Q: How does a binder cover a greasy patch of protein while also satisfying the charges and backbone groups around it? That is the problem at this largely helical site on an ArsR family transcriptional regulator from Gammaproteobacteria.

The target is: MTDISPSVDAVFGSRTAGQVMLFLEHYGEAHGRQIARAFDIPASMVHKQLKRLESGGLIVGRDVGRTRVFTWNPRSQTAKHLRLFLRAELDALPEDVIDRYFHERNRPRATGKPVEYVDGQKSTP

The starting minibinder, 86 residues long, is: SLLRRLRRFLRYLPILAGLIRSLRAEAERRRAAREARRAAGEEDDDDDDDGDEWFAETYARAARFSREFTRRELRELRREARRVAQ

Here is the predicted structure of the unmutated complex.
């Protein structure tokens, strides 16, 4: 049971779509394995949703090494409206829900590496 | 509290309206572009069709959600106002 926001899931038509969008808004950028790990869902399901969003021009992907990193498309007016809705949903979540799914990625494994990269990008000095 | 729920409701209305308007406009733009390609004899890409359907489907869902959210929030606000009045 990983429904974080029934409202988001209802608007986007699936739990996975909602999880992908909430994660992207919370962190600002992400790659598919981060999302799959955070919500314990198959990476193929996450990649399908990311591909739909990319093909719609809502997100843009960039290859960083062997990983494709996605961010919201700043030139998409629809993405701007999506972000306002997602931000409002995130702001309405209890802090314990945020801490469970978005803080430290539910205890990264001993290798812990991807979380530090994402956090560094979000909190640029 | 009644004030927090009312504030959240009023914050959501313009956000939902903007989102719905933008999704509709994008769905219409993509449909027109697809029809223009078909009239020119070009084949459609399956990925393009999936993206086009996403905007139309999301528009329909967002519009329904907005109606249901409004009805639900007004009902909850009314219930909370009665509770405070007691």
């Amino acid at each position: 049971m990983t429904d974080i926001s029934p409202s988001v899931d209802a608007v986007f038509g699936s739990r996975t779509a909602g999880q992908v969008m909430l994660f992207l808004e919370h962190y600002g950028e992400a790659h598919g394995r981060q999302i799959a790990r955070a919500f314990d869902i198959p990476a193929s399901m996450v990649h399908k949703q990311l591909k739909r969003l990319e093909s719609g021009g809502l997100i843009v992907g960039r290859d960083v090494g062997r990983t494709r990193v996605f961010t919201w498309n700043p030139r998409s007016q629809t993405a701007k409206h999506l972000r306002l809705f997602l931000r409002a949903e995130l702001d309405a979540l209890p802090e314990d829900v945020i801490d469970r799914y978005f803080h430290e990625r539910n205890r990264p494994r001993a290798t812990g590496k991807p979380v530090e990269y994402v956090d560094g990008q979000k909190s640029t000095p | 509290s009644l004030l927090r729920r009312l504030r959240r409701f009023l914050r959501y209305l313009p956000i939902l309206a903007g989102l719905i308007r933008s999704l509709r406009a994008e769905a219409e733009r993509r449909r027109a572009a697809r029809e223009a390609r078909r009239a020119a004899g070009e084949e459609d890409d399956d990925d393009d069709d999936d993206g086009d359907e996403w905007f139309a489907e999301t528009y329909a869902r967002a519009a329904r959600f907005s109606r249901e959210f409004t009805r639900r929030e007004l009902r909850e606000l009314r219930r909370e106002a009665r509770r405070v009045a007691q």

A: Every structure and outcome here is a computer prediction, and none is measured. The binder's first helix lies along the target's Thr78, His81, Phe85 and Ala88, while its second covers the target's Val11, Phe12, Arg52 and Leu58. Each mutant carries swaps in the binder and is compared with the parent, meaning the best design so far.

Q: Do Arg11 to Leu, Leu16 to Lys and Arg21 to Lys together favour binding or disfavour it?

A: They are predicted to disfavour it. Leu11 gives up arginine's salt bridge to target Asp91 and its contact with Ala88, and Lys16 leaves target Phe85. Position 21 has no lasting contact either way, so the first two swaps are the likelier causes.

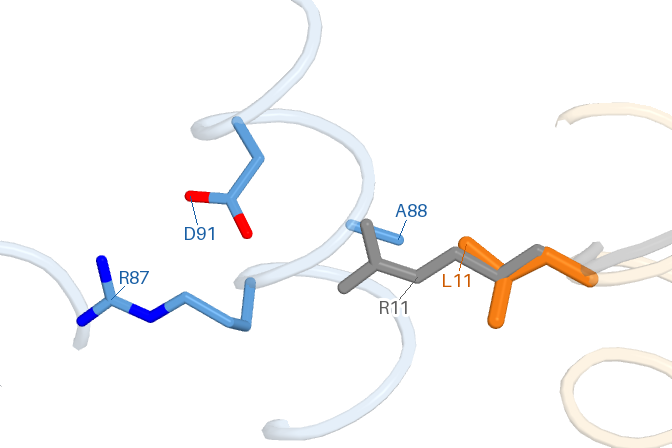
Arg11 to Leu near target Arg87, Ala88 and Asp91, with the old side chain gray, the new one orange and target residues blue. These views use one predicted model apiece and draw its polar contacts as dashes; some don't hold up in repeat predictions, and the text doesn't count them.

Q: Is Ser22 to Val likely to make the binder stickier?

A: Yes, it is predicted to be stickier, and this mutant becomes the parent. Serine hydrogen-bonds to target Thr78 and rests against it and His81. Valine keeps only the packing, which suggests those hydrogen bonds are dispensable. The gain comes even though binder Arg11 loses its contacts.

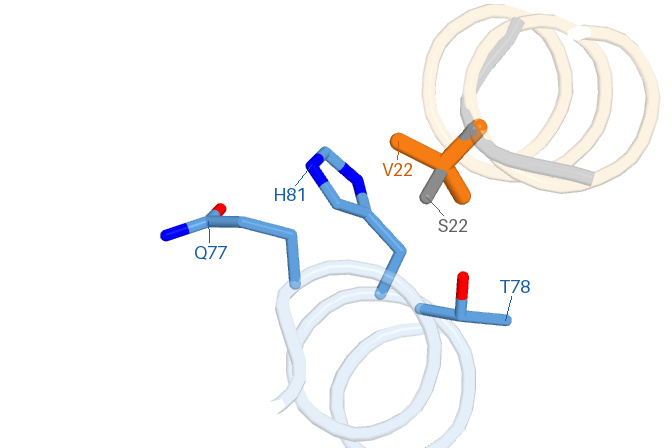
Ser22 to Val beside target Gln77, Thr78 and His81.

Q: Claim: the Phe55 to Tyr mutant binds better than the parent. Agree or disagree?

A: Disagree; it is modelled as about equal, so Phe55 stays. Either ring, on the second helix, sits against target Gly56, Leu58 and Thr78. Tyrosine adds a hydrogen bond to the Gly56 backbone, which may only repay the cost of taking its hydroxyl out of water.

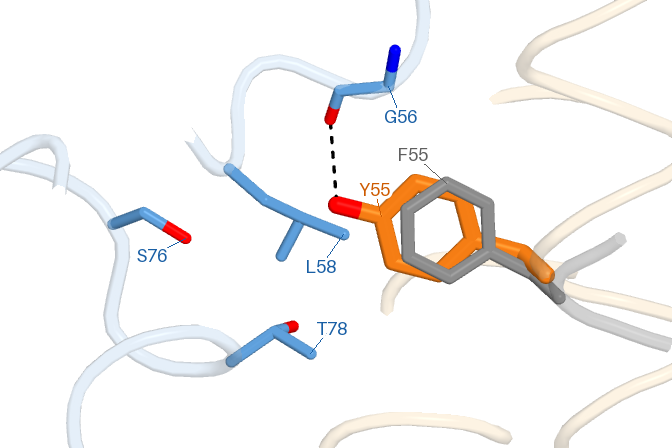
Phe55 to Tyr among target Gly56, Leu58 and Thr78.

Q: Would a mutant with Leu16 to Arg, Val22 to Ile and Ala62 to Val lose grip on the target?

A: Yes, its predicted grip loosens greatly. Ile22 adds contact with target Gln77 and Val62 settles against target Val11, but Arg16 abandons target Phe85. Losing leucine from that aromatic ring is a plausible cause, though the swaps are not separated.

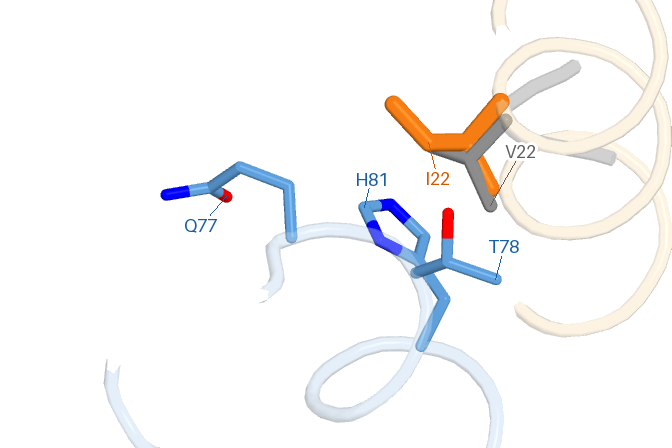
Val22 to Ile beside target Gln77, Thr78 and His81.

Q: What is the effect of Phe55 to Asn, Phe65 to Arg and Thr70 to Phe?

A: Negative, by prediction. Asn55 loses the ring's contacts with target Gly56, Leu58 and Thr78, Arg65 keeps target Val11 but not Ser7, and position 70 stays out of the interface. The binder also shifts, perhaps because two aromatic supports go at once.

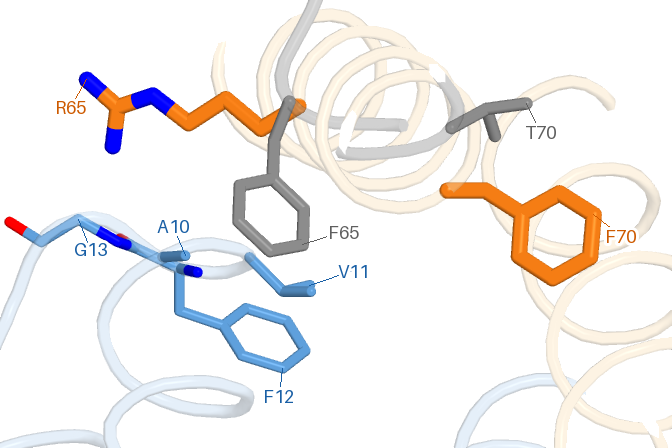
Phe65 to Arg and Thr70 to Phe with target Val11 and Phe12, the old binder overlaid on the new pose.

Q: Does Arg30 to Glu favour binding or disfavour it?

A: It strongly disfavours it in the model. Arg30, on the first helix, touches target Gly56 and hydrogen-bonds to its backbone. Glu30 does neither, the binder moves, and its Asp50 loses a salt bridge to target Arg52. Backbone carbonyls need a hydrogen-bond donor, which probably explains why a carboxylate suits this spot poorly.

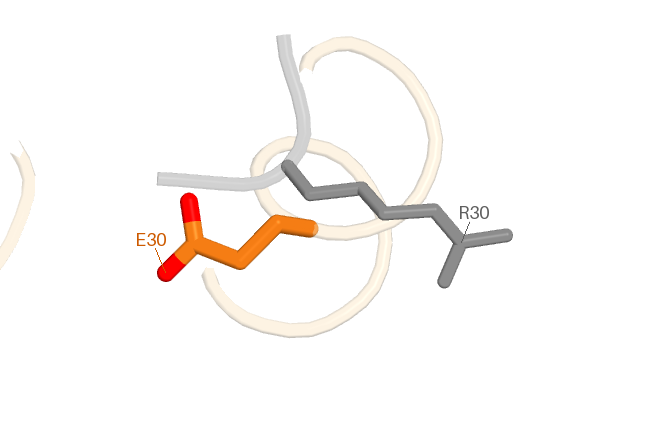
Arg30 to Glu, with the old binder overlaid on the new pose.

Q: Is Phe65 to Asp likely to make the binder stickier?

A: No, it is expected to be far less sticky. Phe65, on the second helix, covers target Ser7 and Val11. The mutant cannot be placed reliably, so its contacts are unknown, but a small charged group is presumably a poor cover for valine.

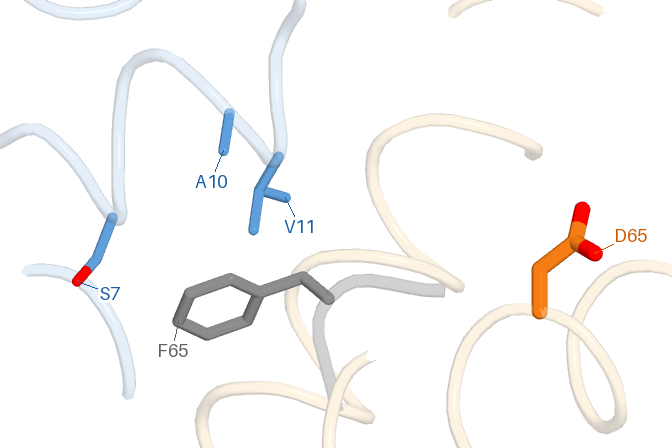
Phe65 to Asp, overlaid on the parent's pose near target Ser7, Ala10 and Val11.

Q: Claim: Leu19 to Lys improves on the parent. Agree or disagree?

A: Disagree; predicted binding is far worse. Leu19 nestles among target His81, Leu82 and Phe85. No trustworthy arrangement emerges for the mutant, and the likely trouble is burying a charge in that largely nonpolar cluster.

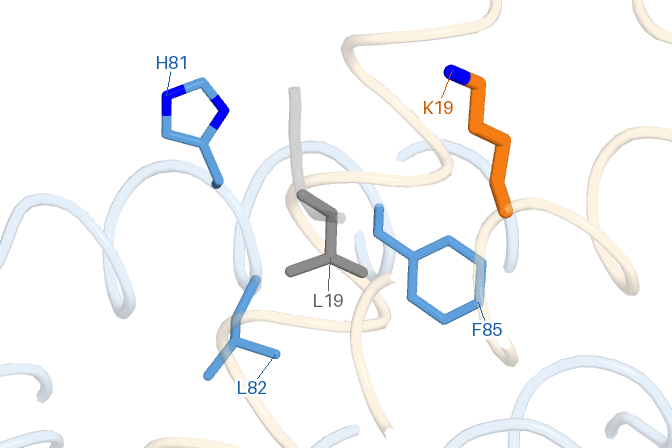
Leu19 to Lys, overlaid on the parent's pose near target His81, Leu82 and Phe85.

Q: With Leu23 to Trp, Asp50 to Glu and Ala62 to Leu, would the binder lose grip?

A: Yes, its modelled grip loosens sharply. Yet each swap adds contact: Trp23 with target Leu82, Glu50 with target Lys48, and Leu62 with target Val11. Meanwhile binder Arg30 leaves target Gly56, and binder Phe55 leaves target Thr78. The extra bulk may disturb how the helices sit.

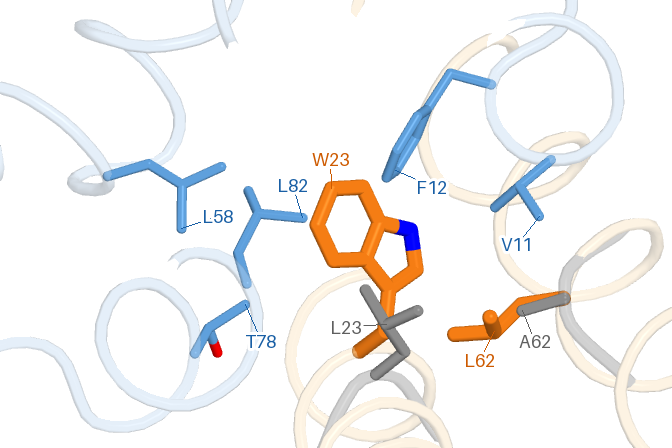
Leu23 to Trp and Ala62 to Leu with target Val11, Thr78 and Leu82.

Q: What is the effect of Glu26 to Leu, Asp46 to Glu and Leu74 to Ser?

A: Positive, as computed, and all three pass into the new parent. Glu26 only grazes target Thr78, whereas Leu26 packs against it, plausibly suiting threonine's methyl group. Positions 46 and 74 make no lasting contact, but no swap can be credited alone. Binder Arg30 now bonds to the backbone of target Ser55 instead of Gly56, and binder Arg11 regains its contacts.

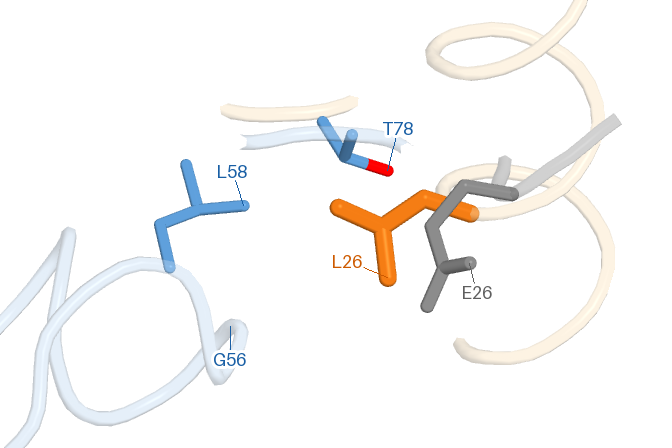
Glu26 to Leu near target Gly56, Leu58 and Thr78.

Q: Do Ile15 to Leu, Val22 to Lys and Arg30 to Gln favour binding or disfavour it?

A: They heavily disfavour predicted binding. Ile15 lies against target Leu84 and Phe85, while Leu15 only brushes the surface. Gln30 loses the bond to target Ser55, though Lys22 keeps valine's partners. Shape at 15 and reach at 30 may both matter.

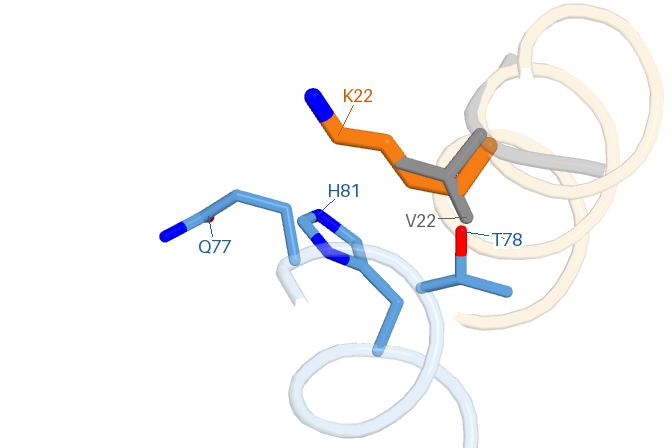
Val22 to Lys beside target Gln77, Thr78 and His81.

Q: Are Ile15 to Asn, Leu16 to Ala and Val22 to Ala likely to make it stickier?

A: No, it is predicted to be much less sticky. Asn15 and Ala16 both lose target Phe85, as does binder Tyr12, and Ala22 retains only target Thr78. Smaller or more polar side chains seem to strip the first helix of much of its nonpolar face.

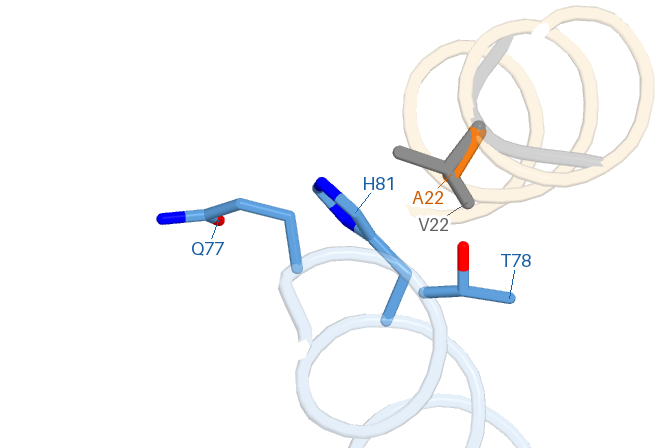
Val22 to Ala beside target Gln77, Thr78 and His81.

Q: Claim: Arg11 to Glu, Val22 to Ala and Phe55 to Asn make a better binder. Agree or disagree?

A: Disagree; it binds far worse in the model. Glu11 cannot pair with the equally negative target Asp91, and Asn55 loses the ring's hold on target Arg52, Gly56 and Leu58. Ala22 still meets target Thr78 and His81, so suspicion falls mainly on the other two.

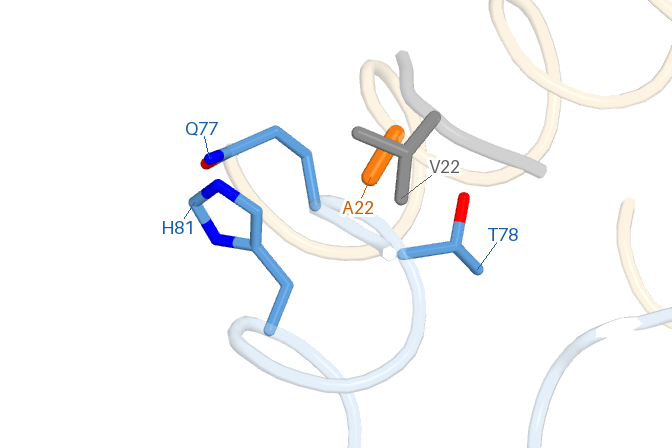
Val22 to Ala, with target Gln77, Thr78 and His81 alongside.

Q: Would Val22 to Ser, Gly51 to Val and Trp54 to Phe cost the binder its grip?

A: No, its expected grip stays about the same, and the parent is kept. Trp54 touches target Phe12, Met21, Arg52 and Leu53, of which Phe54 keeps only Arg52. Val51 adds packing against target Arg52 and Ser55, possibly compensating. Ser22 trades contact with target His81 for a backbone hydrogen bond to Thr78.

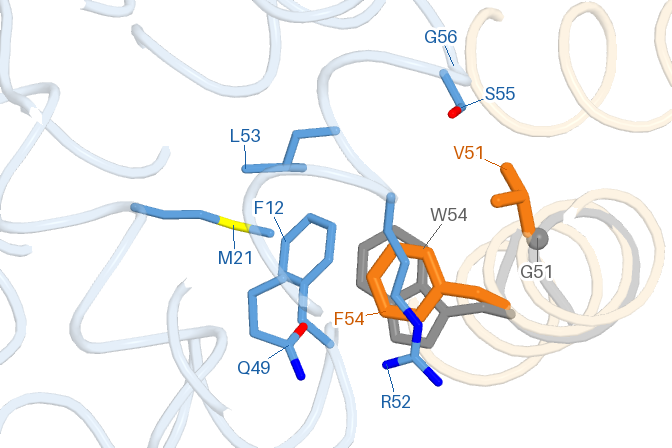
Trp54 to Phe and Gly51 to Val near target Phe12, Met21, Arg52 and Ser55.

Q: What is the effect of Val22 to Ser alone?

A: Neutral, by prediction, so Val22 stays. Serine again gives up target His81 and gains the bond to Thr78. Valine's earlier advantage therefore seems to depend on its surroundings, perhaps fading now that binder Leu26 also covers that threonine.

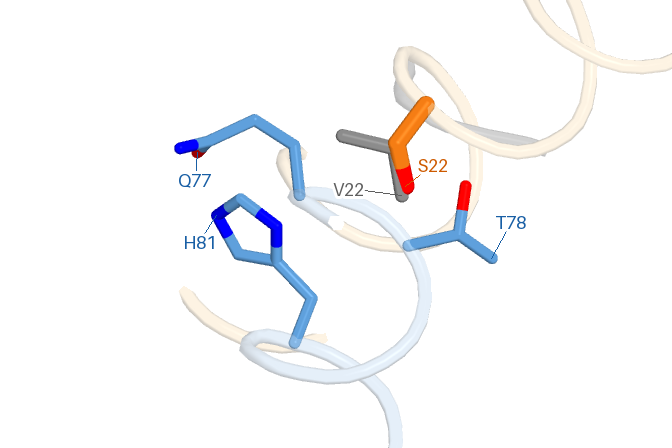
Val22 to Ser beside target Gln77, Thr78 and His81.

Q: Do Val22 to Ala, Arg30 to Pro and Arg61 to Tyr favour binding or disfavour it?

A: They are computed to disfavour it greatly. In the parent, Arg30 bonds to target Ser55 and Arg61 lies over target Val11 and Gly13. The mutant's placement is too uncertain to show contacts. Proline could both remove that bond and distort the first helix, but its share is unknown.

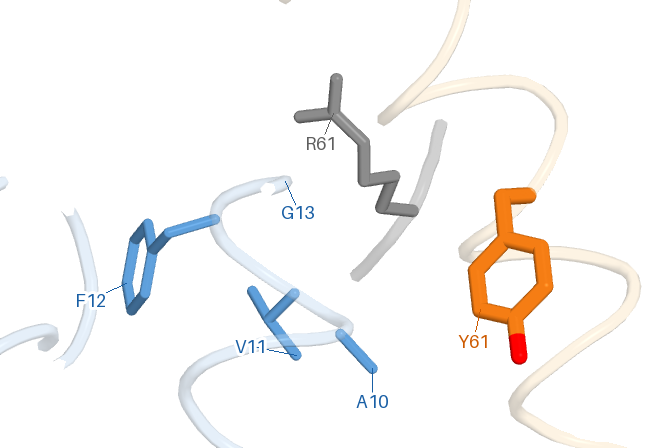
Arg61 to Tyr, overlaid on the parent's pose near target Val11, Phe12 and Gly13.

Q: Is Tyr12 to Phe likely to make the binder stickier?

A: No, the prediction is less sticky. Tyr12 hydrogen-bonds to target Glu89 and the backbone of Ala88. Phe12 still touches both but loses those bonds, along with contact to target Phe85. The hydroxyl apparently helps hold the ring in place.

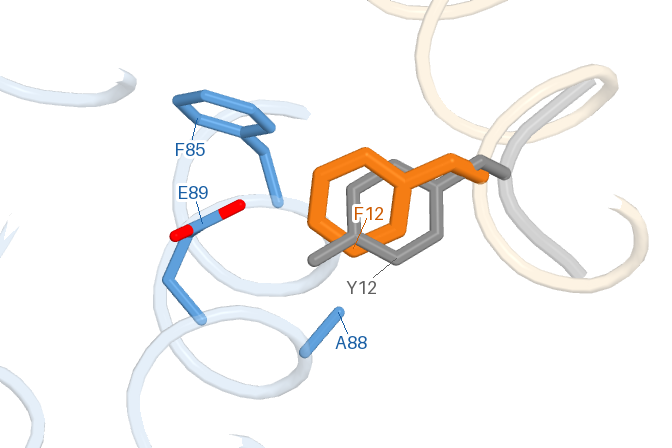
Tyr12 to Phe beside target Phe85, Ala88 and Glu89.

Q: Claim: Ile15 to Lys, Leu16 to Phe and Gly18 to Phe beat the parent. Agree or disagree?

A: Disagree; modelled binding is far worse. The parent's Ile15 and Leu16 meet target Phe85, and Gly18 skims target His81. The mutant has no dependable placement, but a charge and two large rings could well spoil this close fit.

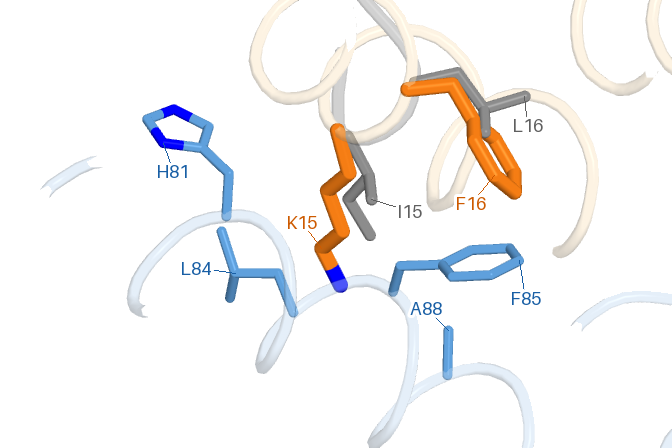
Ile15 to Lys and Leu16 to Phe, overlaid on the parent's pose near target Leu84 and Phe85.

Q: Which design comes out best overall?

A: The one carrying Ser22 to Val, Glu26 to Leu, Asp46 to Glu and Leu74 to Ser. It is predicted to bind better than the start, with a confidently modelled interface.

Its sequence is: SLLRRLRRFLRYLPILAGLIRVLRALAERRRAAREARRAAGEEDDEDDDDGDEWFAETYARAARFSREFTRRESRELRREARRVAQ

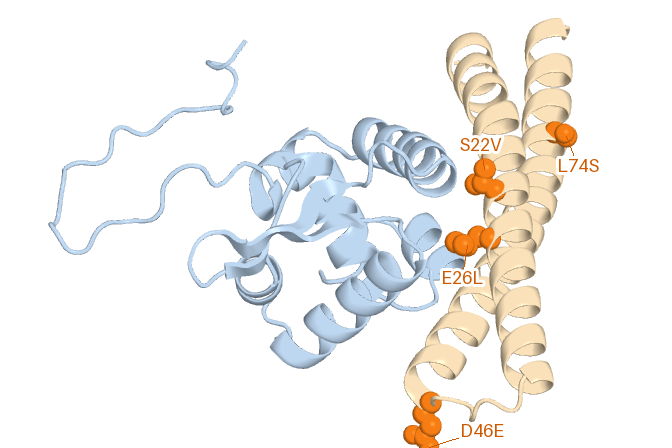
The final complex, with the target pale blue, the binder pale orange and side chains changed from the start as orange spheres.

Q: So what does this target want from a binder?

A: The predictions favour a nonpolar core: binder Ile15, Leu16 and Leu19 around target Phe85, Leu26 on target Thr78, Phe55 by target Leu58, and Phe65 over target Val11. Among these, only positions 19 and 65 are tested singly. At the edges they favour hydrogen-bond donors, with Tyr12 reaching target Glu89 and Arg30 reaching the target backbone near Ser55. Position 22 accepts valine or serine in the final design, and position 55 accepts phenylalanine or tyrosine in an earlier parent.

They argue against putting charges in the core, shrinking its side chains, or removing those donors. Added bulk also calls for caution, since new contacts can come at the expense of existing ones.